How does a binder grip a surface where greasy side chains lie among charged and polar ones? This site on a bacterial antibiotic biosynthesis monooxygenase poses that problem to a nanobody, across helices, loops and strands. However plausible they look, all structures and binding effects here are computed, not measured.

Target: MHLPDCIIIKPAETMIKLGLLITLEAKPGKEAEVEAFLKSALPLAQNEPDTINWYATKINANTFGIFDTFIDEQGRQAHLKGPIAAALMAKANDLLIKPPLIEPIDLLVSK

Starting nanobody: QVQLQESGGGLVQPGGSLRLSCAASGTDSSLNYAGWYRQAPGKERELVASIYLEEYIFYAESVEGRFTISRDNVKNTLYLQMNSLKPEDTAMYYCRDEGYDSWGQGTQVTVSS

The predicted pose of the binder on its target:
């Protein structure tokens, strides 16, 4: 028996090409509050259709981060104007040693 | 994409004032994550002031109380009002849009007798 002649070609996958790396340095004594803020933001991230992946990270005792990904610049800028960003900036002076470090990045490859 | 152009630098005596302007143009020139940086000779570039989302303002300790950052949403222009200038404020001043990681060319501020 011969296998089917046609190859089922999946639709081209949407390439996720853009990301953000956000670094947060907590003030002494505010580390638990930064962690709690990041955990509480998950439902907001889930409601952002143009934010494809969203990861909140703990890098060390006082340093936290967000890594998130987007298909295009419109999606990245929508996230930067969104409710997570607004809530973070509203708390930054109370929680952080300095303003969040905001690094737009290109994704070279992903799986 | 955003293009940034600074102006307003110059030579001024200690105690004087200058107002820097940064005009934004391009596909998204709204300046939602904008700031001023400076680099003095022999020093690393440092943040001077930033304004995020129209309302969240940060100042370097060395300039707080003397400098005021602001923006004009109609003109898409970021400003830095610099008062009570000191020789230590001498530097190249750069406008940056952090949301696009875009920099202007810079404008020189020189505070000297």
């Amino acid at each position: 028996m011969h296998l089917p002649d046609c190859i089922i070609i999946k639709p081209a996958e949407t390439m996720i090409k853009l990301g953000l790396l956000i670094t947060l340095e907590a003030k002494p004594g505010k580390e638990a509050e930064v962690e709690a803020f990041l955990k509480s933001a998950l439902p907001l991230a889930q409601n952002e259709p143009d934010t494809i992946n969203w990861y909140a990270t703990k890098i060390n005792a006082n340093t936290f981060g967000i890594f998130d990904t987007f298909i295009d610049e419109q999606g990245r800028q929508a996230h930067l104007k969104g409710p997570i960003a607004a809530a973070l900036m509203a708390k930054a002076n109370d929680l952080l040693i300095k303003p969040p470090l905001i690094e737009p990045i290109d994704l070279l490859v992903s799986k | 994409q955003v293009q940034l152009q600074e102006s307003g630098g110059g030579l001024v005596q200690p105690g004087g004032s200058l107002r820097l302007s940064c005009a934004a143009s391009g596909t998204d020139s709204s300046l939602n994550y904008a700031g001023w940086y400076r680099q003095a000779p022999g020093k690393e570039r440092e943040l001077v002031a930033s304004i995020y989302l129209e309302e969240y303002i940060f100042y370097a300790e060395s300039v707080e109380g003397r400098f005021t950052i602001s923006r004009d949403n109609v003109k898409n222009t970021l400003y830095l009002q610099m008062n009570s200038l000191k020789p230590e404020d001498t530097a190249m001043y750069y406008c940056r849009d952090e949301g696009y990681d875009s920099w202007g060319q810079g404008t020189q501020v020189t505070v000297s007798s």

Numbering runs sequentially along each chain, without an antibody scheme. Each variant faces the reference, the best design so far, initially the starting nanobody.

## Tyr33Trp

The binder's Tyr33, in CDR1, hydrogen-bonds to the target's Leu80 backbone and touches Leu80, Met89 and Ile102. Could you tell me whether Tyr33Trp gains or loses predicted affinity?

It loses heavily, and no reliable pose emerges. Tryptophan probably cannot reproduce tyrosine's fit and hydrogen bond.

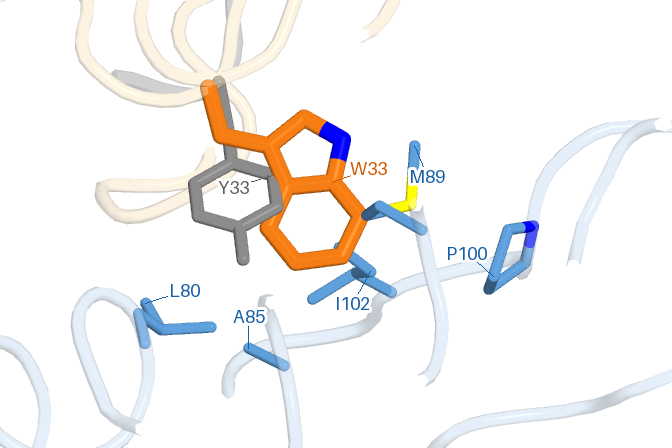
Tyr33Trp (old side chain gray, new orange) beside target Leu80, Met89 and Ile102 (blue). The close-ups each come from a single predicted structure, whose polar contacts are dashed; the discussion ignores those that don't recur across predictions.

## Tyr100Pro

The binder's Tyr100, in CDR3, rests against the target's helical Glu73 and Gln77. Does predicted binding survive Tyr100Pro intact?

No, it weakens sharply, leaving the placement uncertain. Proline removes the aromatic face and may also distort the loop.

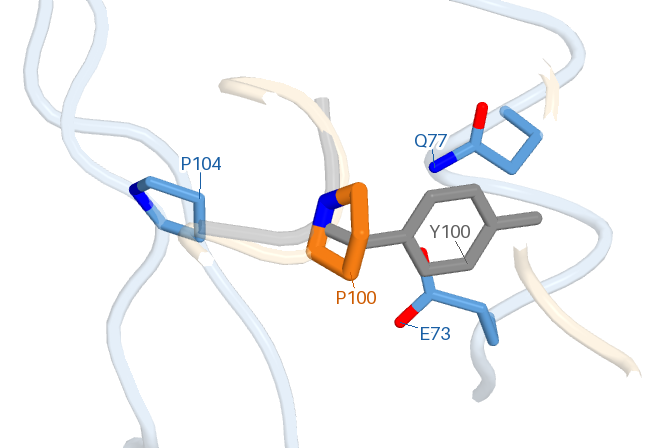
Tyr100Pro beside target Glu73, Gln77 and Pro104.

## Tyr100Thr

Tyr100Thr puts a small alcohol where the ring meets target Glu73 and Gln77. Pick the word for its predicted binding: stronger or weaker?

Much weaker, with no dependable pose. Threonine keeps a hydroxyl but presumably lacks tyrosine's reach and flat surface.

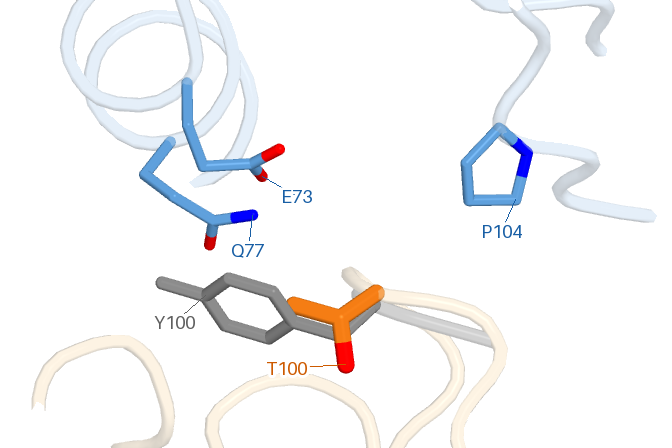
Tyr100Thr with target Glu73, Gln77 and Pro104.

## Tyr56Lys

In CDR2, the binder's Tyr56 lies against target Met89 and Ala90. How would you summarise the predicted consequence of Tyr56Lys?

Greatly reduced binding, and no settled arrangement. A flexible, charged chain likely covers this nonpolar patch less well than tyrosine.

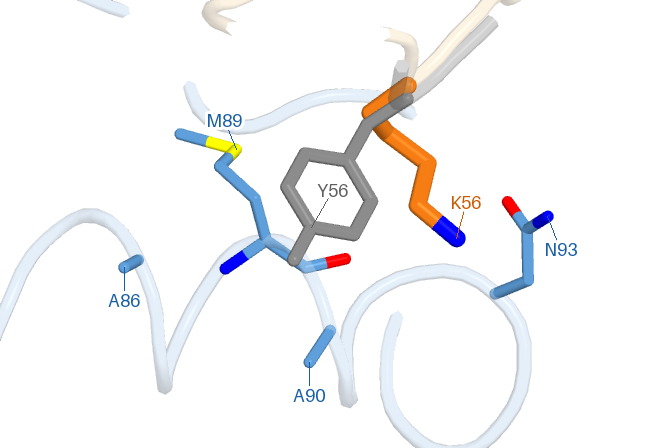
Tyr56Lys near target Met89, Ala90 and Asn93.

## Gly99Glu

The binder's Gly99, in CDR3, hydrogen-bonds through its backbone to target Gln77. Is the nanobody predicted to bind worse after Gly99Glu?

Yes, far worse, without a credible pose. Glutamate may be too long here, and target Glu73 could repel its charge.

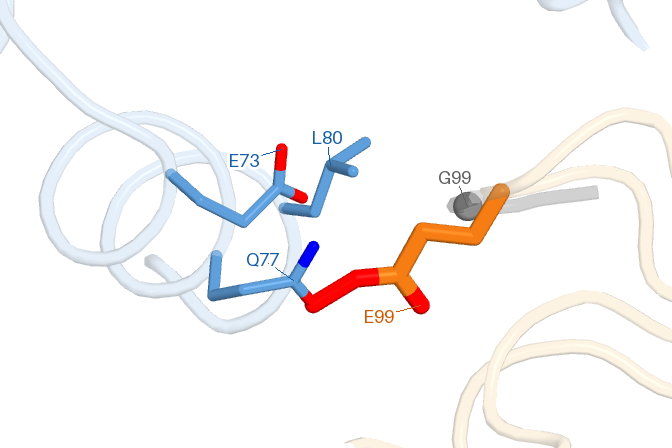
Gly99Glu beside target Glu73, Gln77 and Leu80.

## Leu53Asn

The binder's Leu53, in CDR2, touches target Lys81 and Ala86. Suppose I claim Leu53Asn improves predicted binding: do you agree?

You should disagree: it fares far worse and cannot be placed confidently. A polar amide probably substitutes poorly for leucine's fitted hydrocarbon surface.

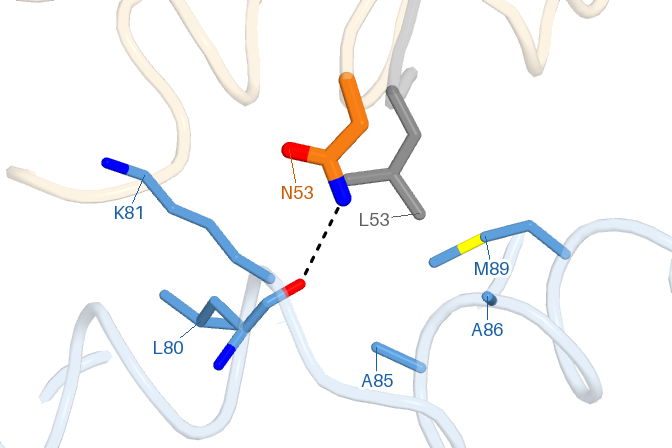
Leu53Asn near target Lys81, Ala85 and Ala86.

## Tyr56Trp

Tyr56Trp enlarges the ring lying on target Met89 and Ala90. Would you tell me whether predicted affinity rises or falls?

It falls steeply, and no trustworthy pose appears. With lysine also disfavored, the position seems to need tyrosine's particular shape, beyond aromaticity alone.

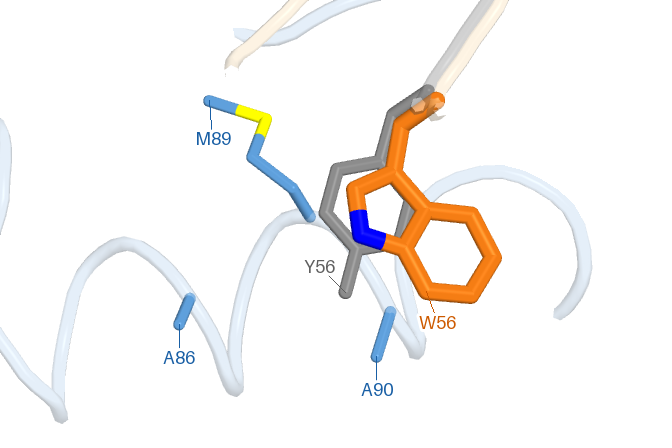
Tyr56Trp beside target Ala86, Met89 and Ala90.

## Leu53Ile

Leu53Ile moves the branch point of the side chain touching target Lys81 and Ala86. Does modelled binding come through intact?

No, it weakens. Isoleucine keeps target Ala86 but trades Lys81 for Ala85. Its milder penalty than asparagine's suggests that both greasiness and shape matter.

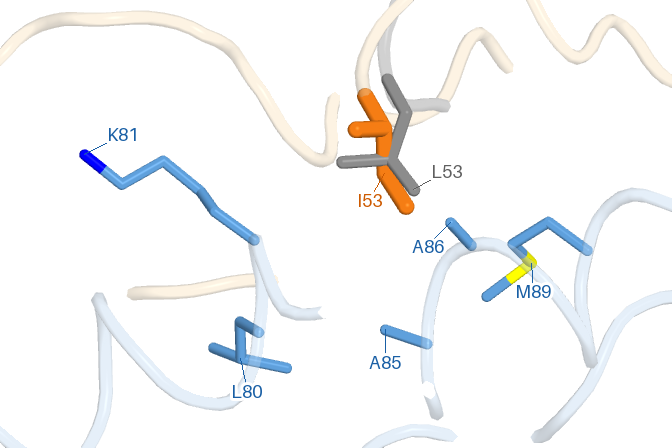
Leu53Ile with target Lys81, Ala85 and Ala86.

## Tyr100Asn

Tyr100Asn offers an amide in place of the ring against target Glu73 and Gln77. Is predicted binding stronger or weaker?

Far weaker, with the pose unresolved. These neighbors are polar, yet a short hydrogen-bonding group apparently cannot replace tyrosine's packing.

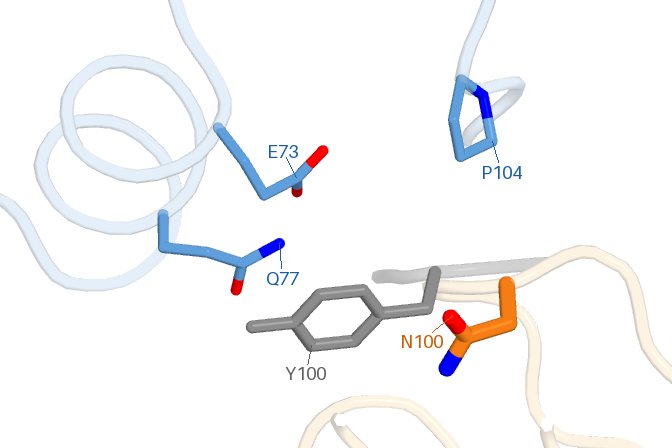
Tyr100Asn near target Glu73, Gln77 and Pro104.

## Tyr33Met

The binder's Tyr33 hydrogen-bonds to the target's Leu80 backbone amid Leu80, Met89 and Ile102. What does Tyr33Met do to predicted binding, in brief?

It reduces it. Methionine still touches target Leu80 and Met89, but the hydrogen bond and Ile102 contact disappear, and binder Asn32 leaves target Lys81. Flexibility may make it less disruptive than tryptophan, though neither supplies tyrosine's hydroxyl.

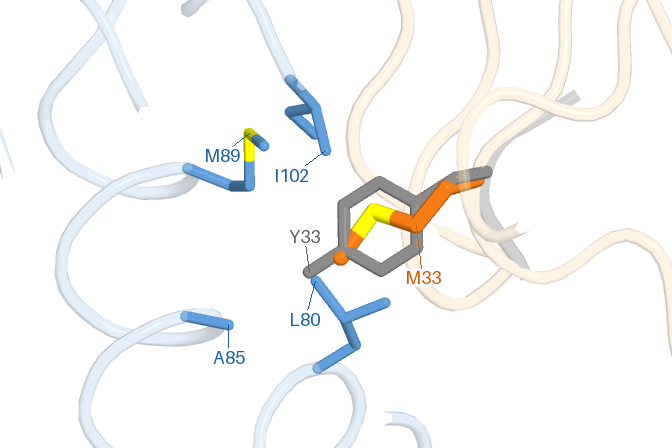
Tyr33Met among target Leu80, Met89 and Ile102.

## Tyr52Gly

The binder's Tyr52, in CDR2, bridges the target's helical Met89 and loop residue Pro99. Is Tyr52Gly expected to bind worse than the reference?

Yes, much worse, with no convincing pose. Removing the side chain probably leaves a gap and loosens the binder's loop.

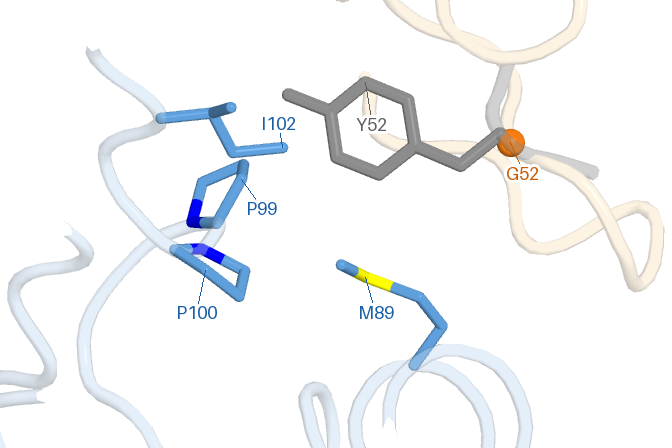
Tyr52Gly, laid onto the earlier design's pose, with target Met89, Pro99, Pro100 and Ile102.

## Phe58Val

The binder's Phe58, in CDR2, meets target Ala92, Asn93 and Pro99. Agree or disagree: Phe58Val is the better predicted binder?

Disagree; it is far worse, and its position is uncertain. Valine remains hydrophobic but is probably too short to span helix and loop.

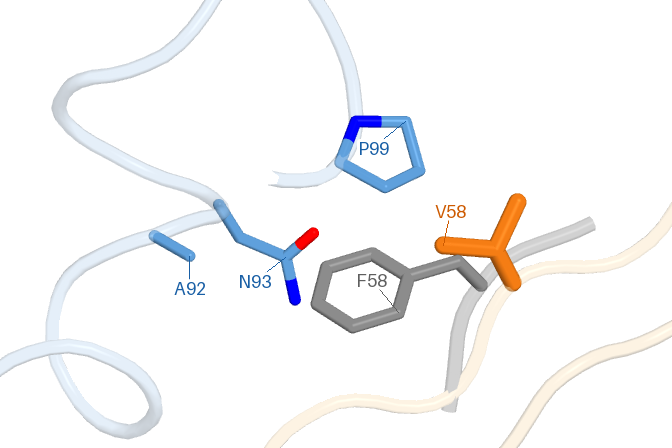
Phe58Val near target Ala92, Asn93 and Pro99.

## Tyr100Asp

Tyr100Asp exchanges the ring on target Glu73 and Gln77 for a carboxylate. Can you tell me whether it gains or loses computed affinity?

It loses greatly, again lacking a reliable pose. Repulsion from target Glu73 may contribute, but neutral replacements also suffer, so losing tyrosine's fit could suffice.

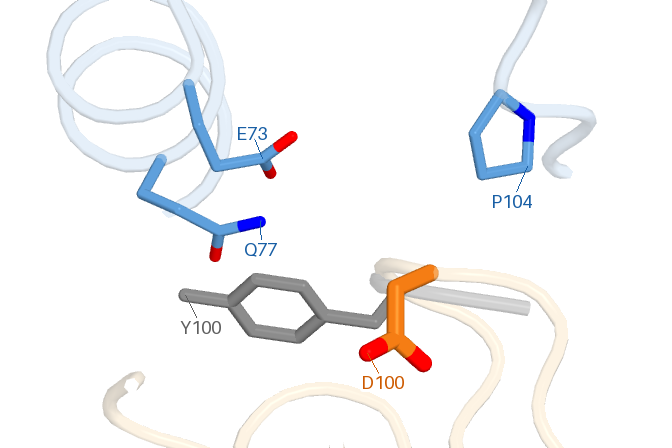
Tyr100Asp beside target Glu73, Gln77 and Pro104.

## Gly99Ala

Gly99Ala adds a methyl where the binder's backbone hydrogen-bonds to target Gln77. Does predicted binding survive intact?

Yes, and it improves, making this variant the reference. The hydrogen bond remains, while binder Asn32 loses target Lys81, so contacts do not explain the gain. Alanine may steady the loop without glutamate's bulk or charge.

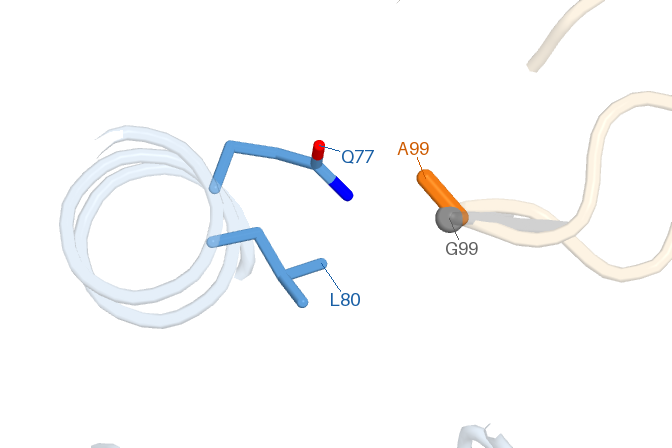
Gly99Ala beside target Gln77 and Leu80.

## Tyr100Trp

With binder Ala99 carried forward, Tyr100Trp places a larger ring against target Glu73 and Gln77. Which word fits predicted binding: stronger or weaker?

Weaker, by a wide margin. Tryptophan touches both residues, so contacts do not explain the drop. Given the other substitutions here, tyrosine's exact geometry may be what counts.

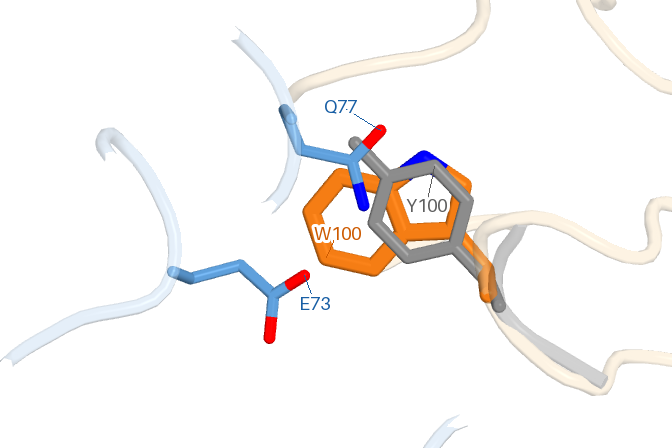
Tyr100Trp against target Glu73 and Gln77.

## Glu55Ser

The binder's Glu55, in CDR2, has no consistent contact with the target. How would you sum up the predicted effect of Glu55Ser on the Ala99 reference?

Greatly enhanced binding, and the substitution stays. Serine hydrogen-bonds to the target's Ala90 backbone. Binder Tyr52 gains target Pro100 and Ile102, binder Leu53 shifts from target Ala86 to Ala85, and binder Tyr56 and Phe58 release target Ala90 and Ala92, respectively. A small, neutral hydrogen-bond donor plausibly lets the loop reseat against the helix.

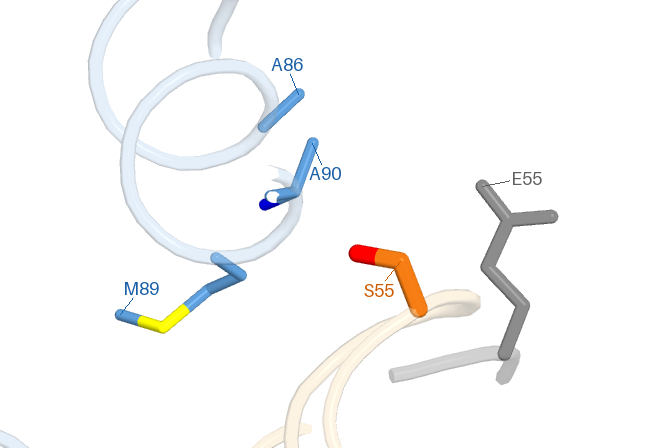
Glu55Ser near target Ala86, Met89 and Ala90.

## What the target asks of a binder

The best design carries Glu55Ser + Gly99Ala and is predicted to bind far better than the start, with a confidently modelled interface.

Final nanobody: QVQLQESGGGLVQPGGSLRLSCAASGTDSSLNYAGWYRQAPGKERELVASIYLESYIFYAESVEGRFTISRDNVKNTLYLQMNSLKPEDTAMYYCRDEAYDSWGQGTQVTVSS

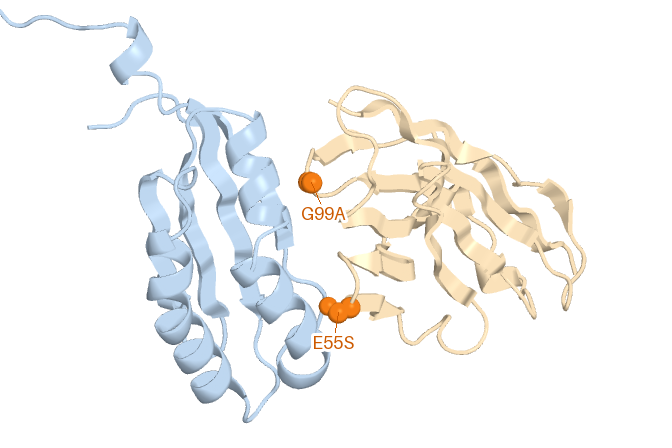
The final complex, with target pale blue, binder pale orange and substituted side chains as orange spheres.

The predictions favor aromatic residues of particular shapes: binder Tyr33 at target Leu80 and Ile102, Tyr52 and Tyr56 around target Met89 and Pro99, Phe58 at target Lys98 and Pro99, and Tyr100 against target Glu73 and Gln77. Binder position 53 prefers leucine, now touching target Ala85 and Met89.

Hydrogen bonds anchor this packing, from binder Tyr33, Tyr52 and Ser55 to the target backbone at Leu80, Pro100 and Ala90, respectively, and from the binder's Ala99 backbone to target Gln77. Binder Asp28 forms a salt bridge with target Lys81, binder Leu47 touches target Pro99, and binder Asp101 touches target Pro104, though none of these three is varied.

The predictions therefore favor small, neutral residues at binder positions 55 and 99, and disfavor glutamate at either. They also argue against shrinking the aromatic side chains, replacing them with charges, or enlarging tyrosines 33, 56 and 100 to tryptophan.